User: I have an antibody Fv designed against a bacterial addiction module antidote protein of the HigA family.

Target: MKESQSITSGEILLEKFMKPHGLSQYALAKELAVSPMRISEIVRGKRAITADTALRLGIYFGTGPDYWLRIQSECDLRKARLQAGKKIAHKVKPRVVAA

Starting design: VH: DVQLKQSGPGLVQPSQSLSITCTVSGFSLTDYDVHWVRQSPGKGLEWLGVILVGGTTKYNAAFISRLTISKDNSKSQVFFKMNSLQANDTGIYYCGRSGPGGRIDYWGQGTSVTVSS VL: DIQMTQTTSSLSASLGDRVTISCRASQDIFYLLNWYQQKPDGTVKLLIYYATNLQSGVPSRFSGSGSGTDYSLTISNLEQEDIATYFCQQGFGDRATFGGGTKLEIK

Co-folded model of the target and the binder:
């Protein structure tokens, strides 16, 4: 598994939840009642884990949906920082509130 | 209900081999990996290895030269064998079922092993 | 390998107290942090998985928190049965690794 800097939510799903139990993308799609394309795109990092997917994963893996949304949010923020973090920090200044 | 029951000797002489059998019930060895972990007075909990559903094993590098893990899916048994035991191998040895997200969700009762000269 | 550190090896508290046991990973483990209870007789039980999820059958006075590299187990309203050693374990790496343990004594 890749180190923390480049990991996606889909990689965590694949490497830590699917592979250790021999669970294929096709089998997971059937269990979640979603298309195999949705699972494939998530695993490849082409599709975010949305609330609908998080609910299904939360039931199936016993995590609850919050786990998947937190992971997705963390991965999204890390990616945004790598791509545009310095530009954003340069252009956006904290609001200064007078005491 | 998920159980892992361990059997094997508790007292071992130096340079001898340790053999522990972990008999599982409530799940199939074709669906779950099984880990081995030990606890020693000086080192706490130490991961030793895992046997995967397909039968492939992974070992802690410190033990790979003397540790063999195998299983018989039809008998629901996982076998742990470690050779050339020394005093610092004294401890409690556990088998445990792999859970999603890298947890060990069910543990055997432990096998207390004393290596005495 | 990912190193897991529990800096407090021993903790003494009174019945009814709230205690927090800390655990630090050498790298981000993405909430794949588990807590185990080892009773004096050697029995080991999973308490918390995915950093915050309570295992079935575990009293609600146990809770987990944290993110990134820093995680905690909190036991509120301590009871006599909570005398045990508590271990964190990361599930992110290829090998499971454990913290050194925190022994809880009731005084």
């Amino acid at each position: 598994m890749k180190e923390s800097q480049s990991i996606t939510s889909g990689e965590i799903l694949l490497e830590k939840f699917m592979k250790p139990h021999g669970l294929s993308q096709y089998a997971l799609a059937k269990e979640l009642a979603v298309s195999p394309m949705r699972i494939s795109e998530i695993v490849r990092g082409k599709r975010a884990i949305t609330a609908d997917t998080a609910l299904r994963l939360g039931i199936y893996f016993g995590t609850g949906p919050d786990y998947w949304l937190r992971i997705q949010s963390e991965c999204d923020l890390r990616k945004a920082r790598l791509q545009a973090g310095k530009k954003i920090a340069h252009k956006v200044k904290p609001r200064v509130v007078a005491a | 209900d998920v159980q892992l029951k361990q059997s094997g000797p508790g007292l071992v002489q130096p340079s001898q081999s340790l053999s522990i059998t972990c008999t599982v019930s409530g799940f199939s060895l074709t669906d779950y990996d099984v880990h081995w972990v030990r606890q020693s007075p000086g080192k706490g909990l130490e991961w030793l290895g895992v046997i995967l559903v397909g039968g492939t094993t992974k070992y802690n590098a410190a033990f790979i030269s003397r540790l063999t893990i195998s299983k018989d899916n039809s008998k629901s048994q996982v076998f742990f064998k470690m050779n050339s035991l020394q005093a610092n191998d004294t401890g409690i040895y556990y088998c445990g079922r792999s859970g999603p997200g890298g947890r060990i969700d069910y543990w055997g009762q432990g096998t207390s092993v004393t290596v005495s000269s | 390998d990912i190193q897991m550190t529990q800096t407090t090896s021993s903790l003494s508290a009174s019945l009814g107290d709230r205690v927090t046991i800390s655990c630090r990973a050498s790298q981000d483990i993405f909430y794949l942090l588990n807590w185990y209870q080892q009773k004096p007789d050697g029995t080991v039980k999973l308490l918390i998985y995915y950093a915050t999820n309570l295992q079935s059958g575990v009293p609600s006075r146990f809770s987990g928190s944290g993110s990134g590299t820093d995680y905690s187990l909190t036991i509120s309203n301590l009871e006599q049965e909570d005398i045990a050693t508590y271990f964190c374990q990361q599930g992110f790496g290829d090998r499971a690794t454990f913290g050194g343990g925190t022994k809880l004594e009731i005084k």

How does it sit?

Model: The structures are computed, and every verdict here rests on predictions of the interface, not on measured affinity. Numbering runs sequentially along each chain. HC and LC mark the antibody's heavy and light chains, and unmarked residues are the target's.

The LC makes most of the contacts, with LC F30, LC Y31, LC L32 and LC Y50 covering a largely helical surface that includes I12, F17, Y67 and I71. LC D28 forms a salt bridge with R78, though it lies near the like-charged E74. HC Y32 rests on H21 and HC P100 on F17, while HC G101 hydrogen-bonds to K16, backbone to backbone.

User: What happens with HC S98E and LC L32Y?

Model: HC S98 grazes H21, and LC L32 nestles against K16, F17 and Y67. With both swaps, predicted binding is weaker, and no reliable pose emerges. Tyrosine may be too bulky for the leucine's niche, though the glutamate could also be responsible.

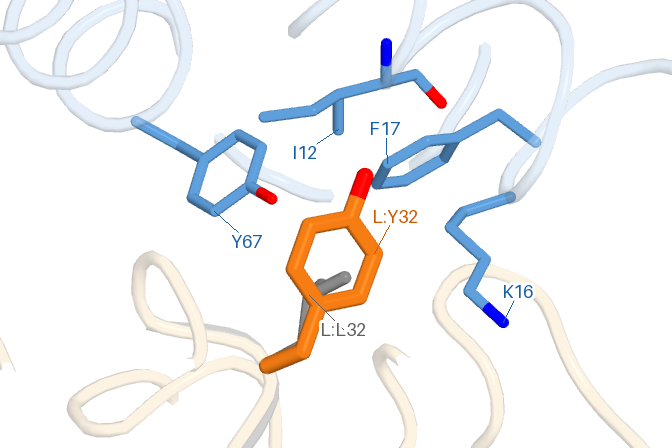
LC L32Y overlaid on the earlier pose near I12, K16, F17 and Y67, with the old side chain gray, the new one orange and target residues blue. These views use one predicted model apiece and draw its polar contacts as dashes; only those that persist from model to model count as bonds in the text.

User: And HC D33L with LC Y50K?

Model: HC D33 brushes P20, while LC Y50 lies against F17, T63 and Y67. Predicted affinity falls. The pose is too uncertain to read, but a long, charged lysine may be ill suited to those aromatic neighbours.

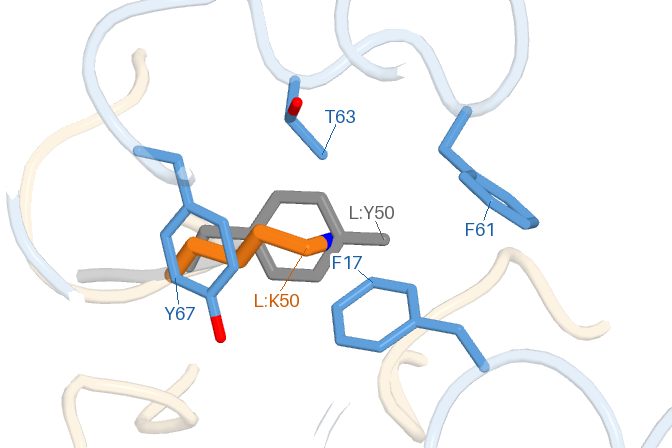
LC Y50K beside F17, F61, T63 and Y67.

User: What about HC D33I with LC F30W?

Model: HC D33 has only that light touch on P20, and LC F30 contacts S4, I7, I12, I71 and R78. The modelled interaction gets stronger, making this the working design. HC I33 packs against P20 and H21. LC W30 leaves S4 but adds E74, C75 and a backbone hydrogen bond to Y67. Both swaps plausibly bury more nonpolar surface, so neither gets sole credit.

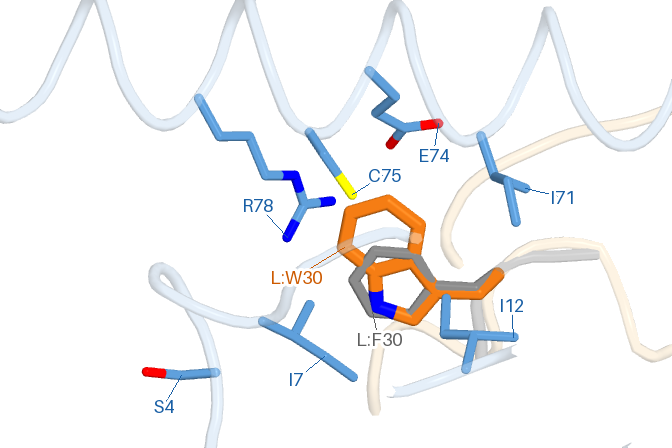
LC F30W among S4, I7, I12, I71, E74, C75 and R78.

User: Suppose we make LC W30E and LC G91D.

Model: LC W30 spans the patch from I7 and I12 to I71 and R78, whereas LC G91 just reaches K16. This variant's predicted binding is weaker. LC E30 forms a salt bridge with R78, and LC D91 with K16, but position 30 loses I71, E74 and C75, and LC L32 slips off K16 and F17. The charge pairs apparently cannot repay the lost packing.

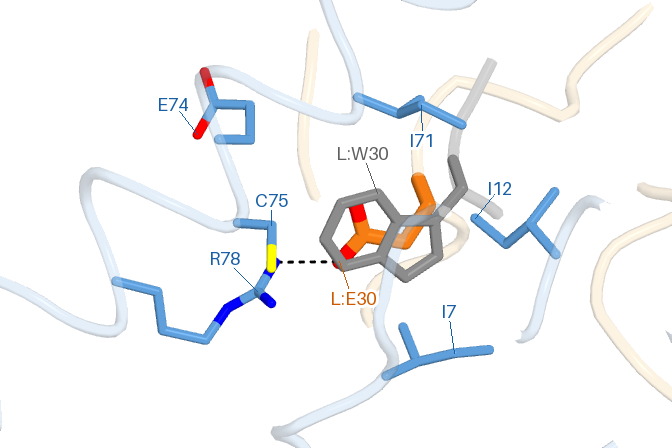
LC W30E with I7, I12, I71, E74, C75 and R78.

User: How do HC G101K and LC G93I fare?

Model: Both glycines make backbone hydrogen bonds with K16. Predicted affinity falls sharply. HC K101 now meets G62, and LC I93 meets P20 and H21, while HC P100 loses F17 and F61. The interface rearranges, perhaps because the close approach to K16 leaves little room for side chains.

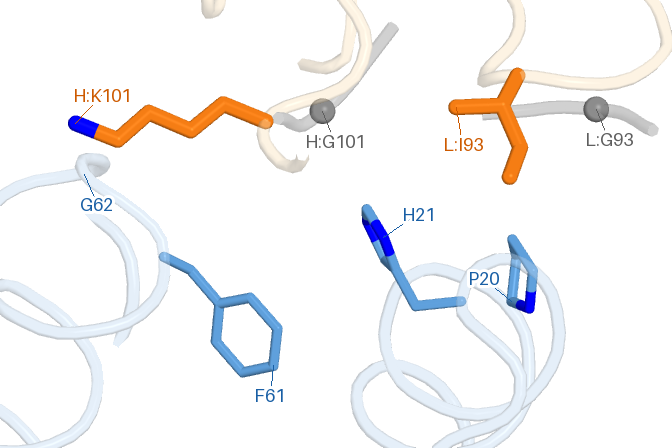
HC G101K and LC G93I near P20, H21, F61 and G62, with the old binder overlaid on the new pose.

User: What do LC I29V and LC W30Y do?

Model: LC I29 has no consistent target contact, and LC W30 covers the I7, I12 and I71 patch. Predicted binding is about the same, so the working design stands. LC V29 also stays clear of the target. LC Y30 keeps those isoleucines and the Y67 bond, trading E74 and C75 for a hydrogen bond to R78. Either ring seems to serve.

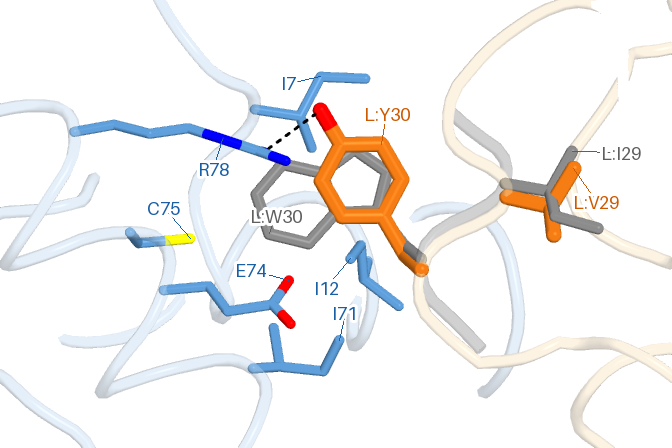
LC W30Y and LC I29V, shown with I7, I12, I71, E74, C75 and R78.

User: And LC Y31V with LC G91P?

Model: LC Y31 leans on Y67, R70 and I71 and hydrogen-bonds to E74, while LC G91 skims K16. The modelled interaction gets much weaker, with no dependable pose. Proline may distort the loop facing K16, though the valine's part cannot be separated.

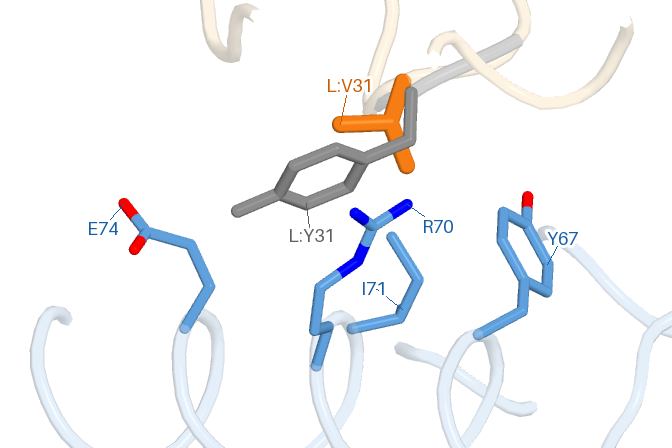
LC Y31V beside Y67, R70, I71 and E74.

User: What about HC G101D, HC R103K and LC Y49F?

Model: HC G101 bonds to K16's backbone, HC R103 grazes F61, and LC Y49, a framework residue, hydrogen-bonds to G62's backbone. Together the swaps weaken predicted binding. HC D101 sits against F17 without the K16 bond, HC K103 has no stable contact, and LC F49, lacking the hydroxyl, only brushes G62. Losing those hydrogen bonds is the likely cost.

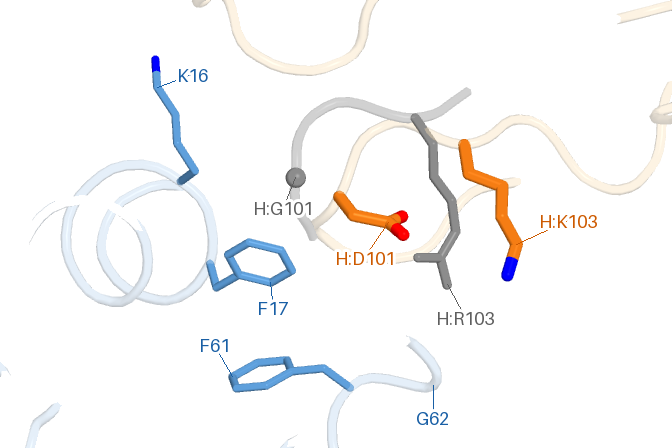
HC G101D and HC R103K with K16, F17, F61 and G62.

User: How about HC G99R and LC Y50T?

Model: HC G99 makes a backbone hydrogen bond to H21, and LC Y50 rests on F17 and T63 in the working design. Predicted affinity rises, and both swaps are carried forward. HC R99 lightly touches H21 and F61, LC T50 meets Y67, and LC Y49 packs against G62. A smaller residue at LC 50 may let the surfaces settle together, but the contacts do not clearly explain the gain.

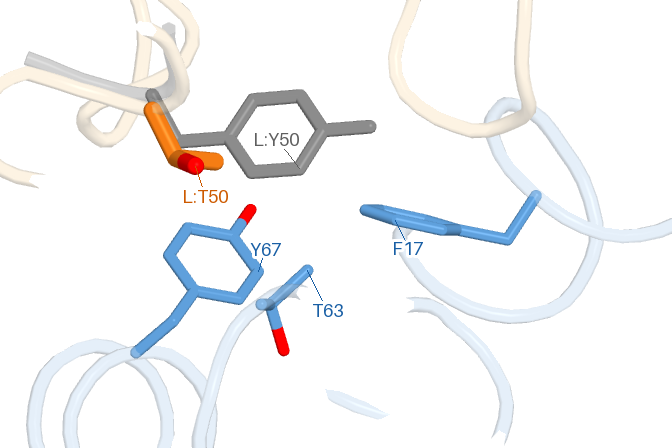
LC Y50T near F17, T63 and Y67.

User: What comes of LC Y31W and LC T52E?

Model: LC Y31 contacts Y67, R70 and I71, and LC T52 hydrogen-bonds to R70. Predicted binding is far weaker, and the pose is unresolved. Glutamate could in principle pair with R70, but either it or the larger tryptophan may crowd this helix.

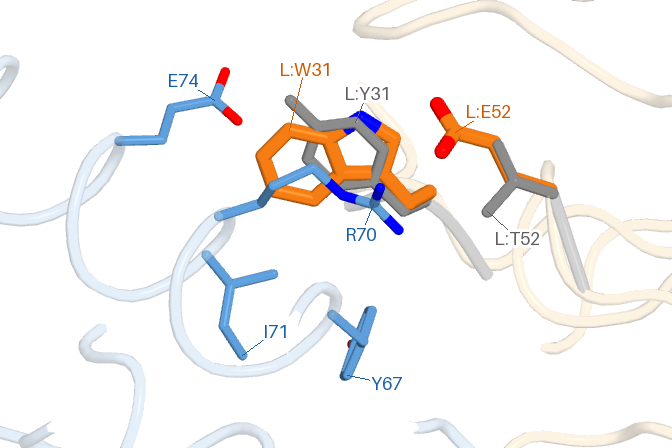
LC Y31W and LC T52E overlaid on the earlier pose, with Y67, R70, I71 and E74.

User: And LC Y49W with LC G93Q?

Model: LC Y49 both packs against G62 and bonds to its backbone, while LC G93 barely reaches K16. Here predicted affinity falls steeply, leaving no trustworthy pose. Tryptophan removes the hydroxyl and both swaps add bulk, which may prevent a close fit.

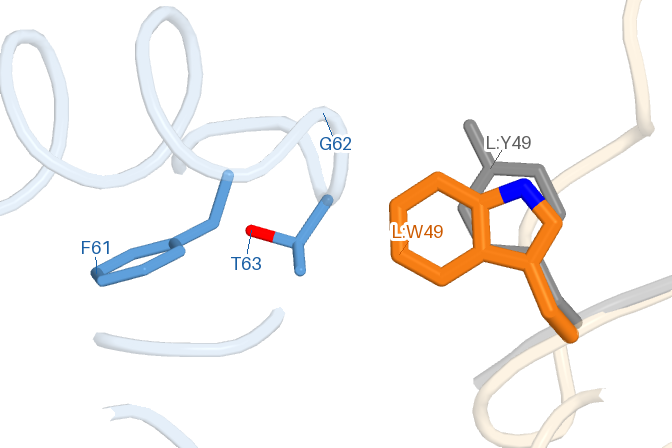
LC Y49W overlaid on the earlier pose beside F61, G62 and T63.

User: What if we make HC R103V and LC Y31S?

Model: HC R103 now hydrogen-bonds to F61's backbone, and LC Y31 lies across Y67, R70 and I71. The modelled interaction gets stronger, so this becomes the working design. HC V103 makes no lasting contact, LC S31 keeps only Y67, and HC L52 gains P20. Relief of crowding is possible, though the contacts offer no clear explanation. The ring at LC 31 appears dispensable.

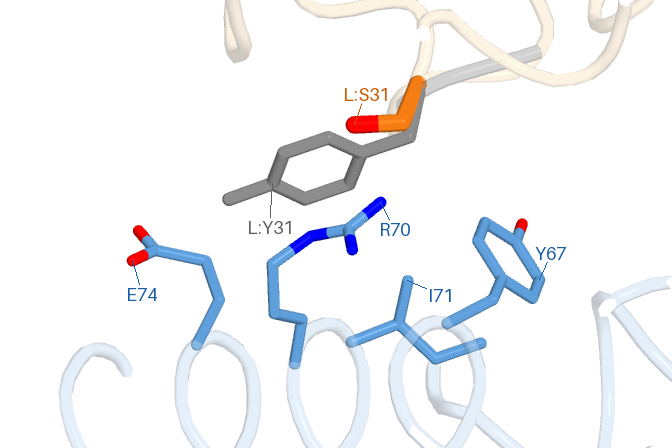
LC Y31S with Y67, R70, I71 and E74.

User: How do HC D31S, HC G54K and HC G102F turn out?

Model: HC D31 grazes H21, HC G54 has no regular contact, and HC G102 skims K16. Predicted binding is stronger, and all three swaps join the working design. HC S31 makes a backbone hydrogen bond to H21, while HC K54 and HC F102 merely brush G22 and K16. LC G91 gains a backbone bond to K16, though LC T50 loses its packing on Y67. The benefit may come from better-placed loop backbones.

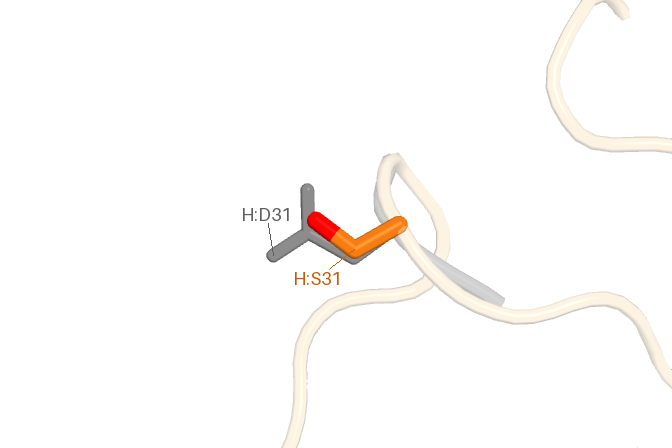
HC D31S, with no target residue close enough to be drawn.

User: What about HC S98A and LC T50Q?

Model: HC S98 lightly touches H21, and LC T50 skims T63, Y67 and R70. Predicted affinity falls. HC A98 still grazes H21, and LC Q50 gains packing on Y67 and a backbone bond to R70, but LC G91's bond to K16 disappears. The longer glutamine may nudge the LC out of place.

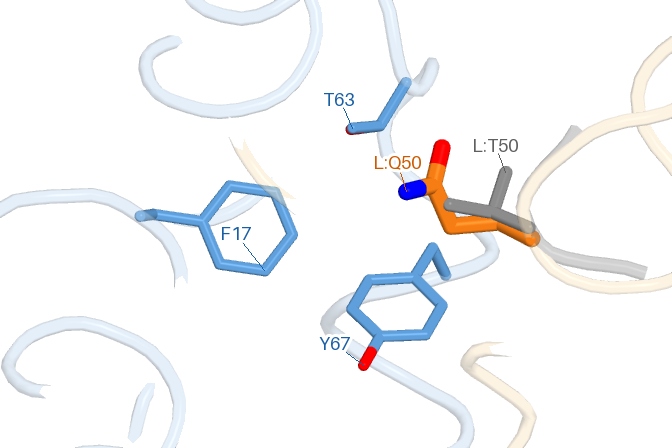
LC T50Q beside F17, T63 and Y67.

User: And HC F102G, LC L32M and LC Y49F?

Model: HC F102 brushes K16, LC L32 fits against K16, F17 and Y67, and LC Y49 bonds to G62's backbone. The modelled interaction gets weaker. HC G102 still skims K16, LC M32 keeps only K16, and LC F49 touches G62 without the hydrogen bond. LC G91 also loses its K16 bond. Any of these losses could contribute.

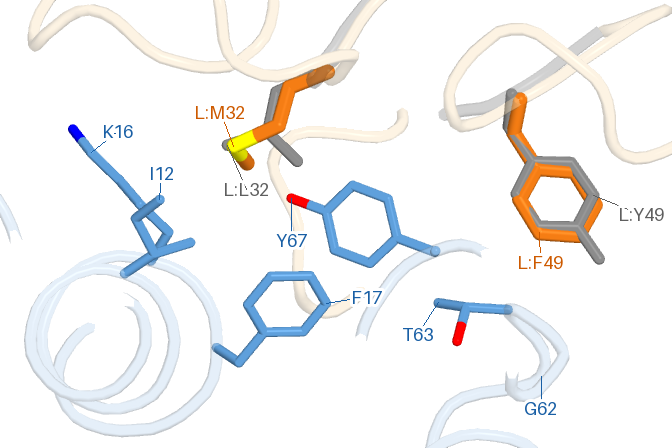
LC L32M and LC Y49F with I12, K16, F17, G62, T63 and Y67.

User: Which design is best overall, and what does this target want?

Model: The best carries HC D31S, D33I, G54K, G99R, G102F and R103V, with LC F30W, Y31S and Y50T. Its predicted binding is far stronger than the starting design's, and its modelled interface is confident.

Final design: VH: DVQLKQSGPGLVQPSQSLSITCTVSGFSLTSYIVHWVRQSPGKGLEWLGVILVKGTTKYNAAFISRLTISKDNSKSQVFFKMNSLQANDTGIYYCGRSRPGFVIDYWGQGTSVTVSS VL: DIQMTQTTSSLSASLGDRVTISCRASQDIWSLLNWYQQKPDGTVKLLIYTATNLQSGVPSRFSGSGSGTDYSLTISNLEQEDIATYFCQQGFGDRATFGGGTKLEIK

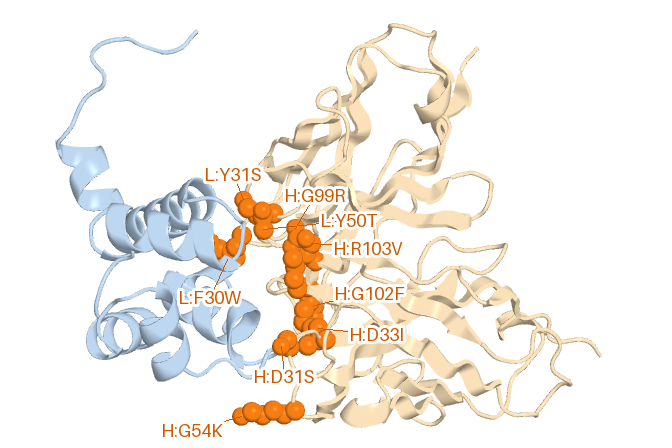
The whole final complex, with the target pale blue, the binder pale orange and side chains that differ from the start as orange spheres.

The predictions favor a large aromatic, tryptophan or tyrosine, at LC 30 over I7, I12 and I71, and leucine at LC 32 against K16, F17 and Y67. Nonpolar HC I33 and HC P100 cover P20, H21, F17 and F61. Glycines at HC 101, LC 91 and LC 93 suit backbone bonding to K16, the hydroxyl of LC Y49 suits G62, and small polar residues suit LC 31 and LC 50.

Since the swaps come in groups, these preferences are inferences. The predictions argue against replacing those glycines, putting tryptophan at LC 31 or LC 49, placing long polar side chains at LC 50, or trading the aromatic packing at LC 30 for a salt bridge.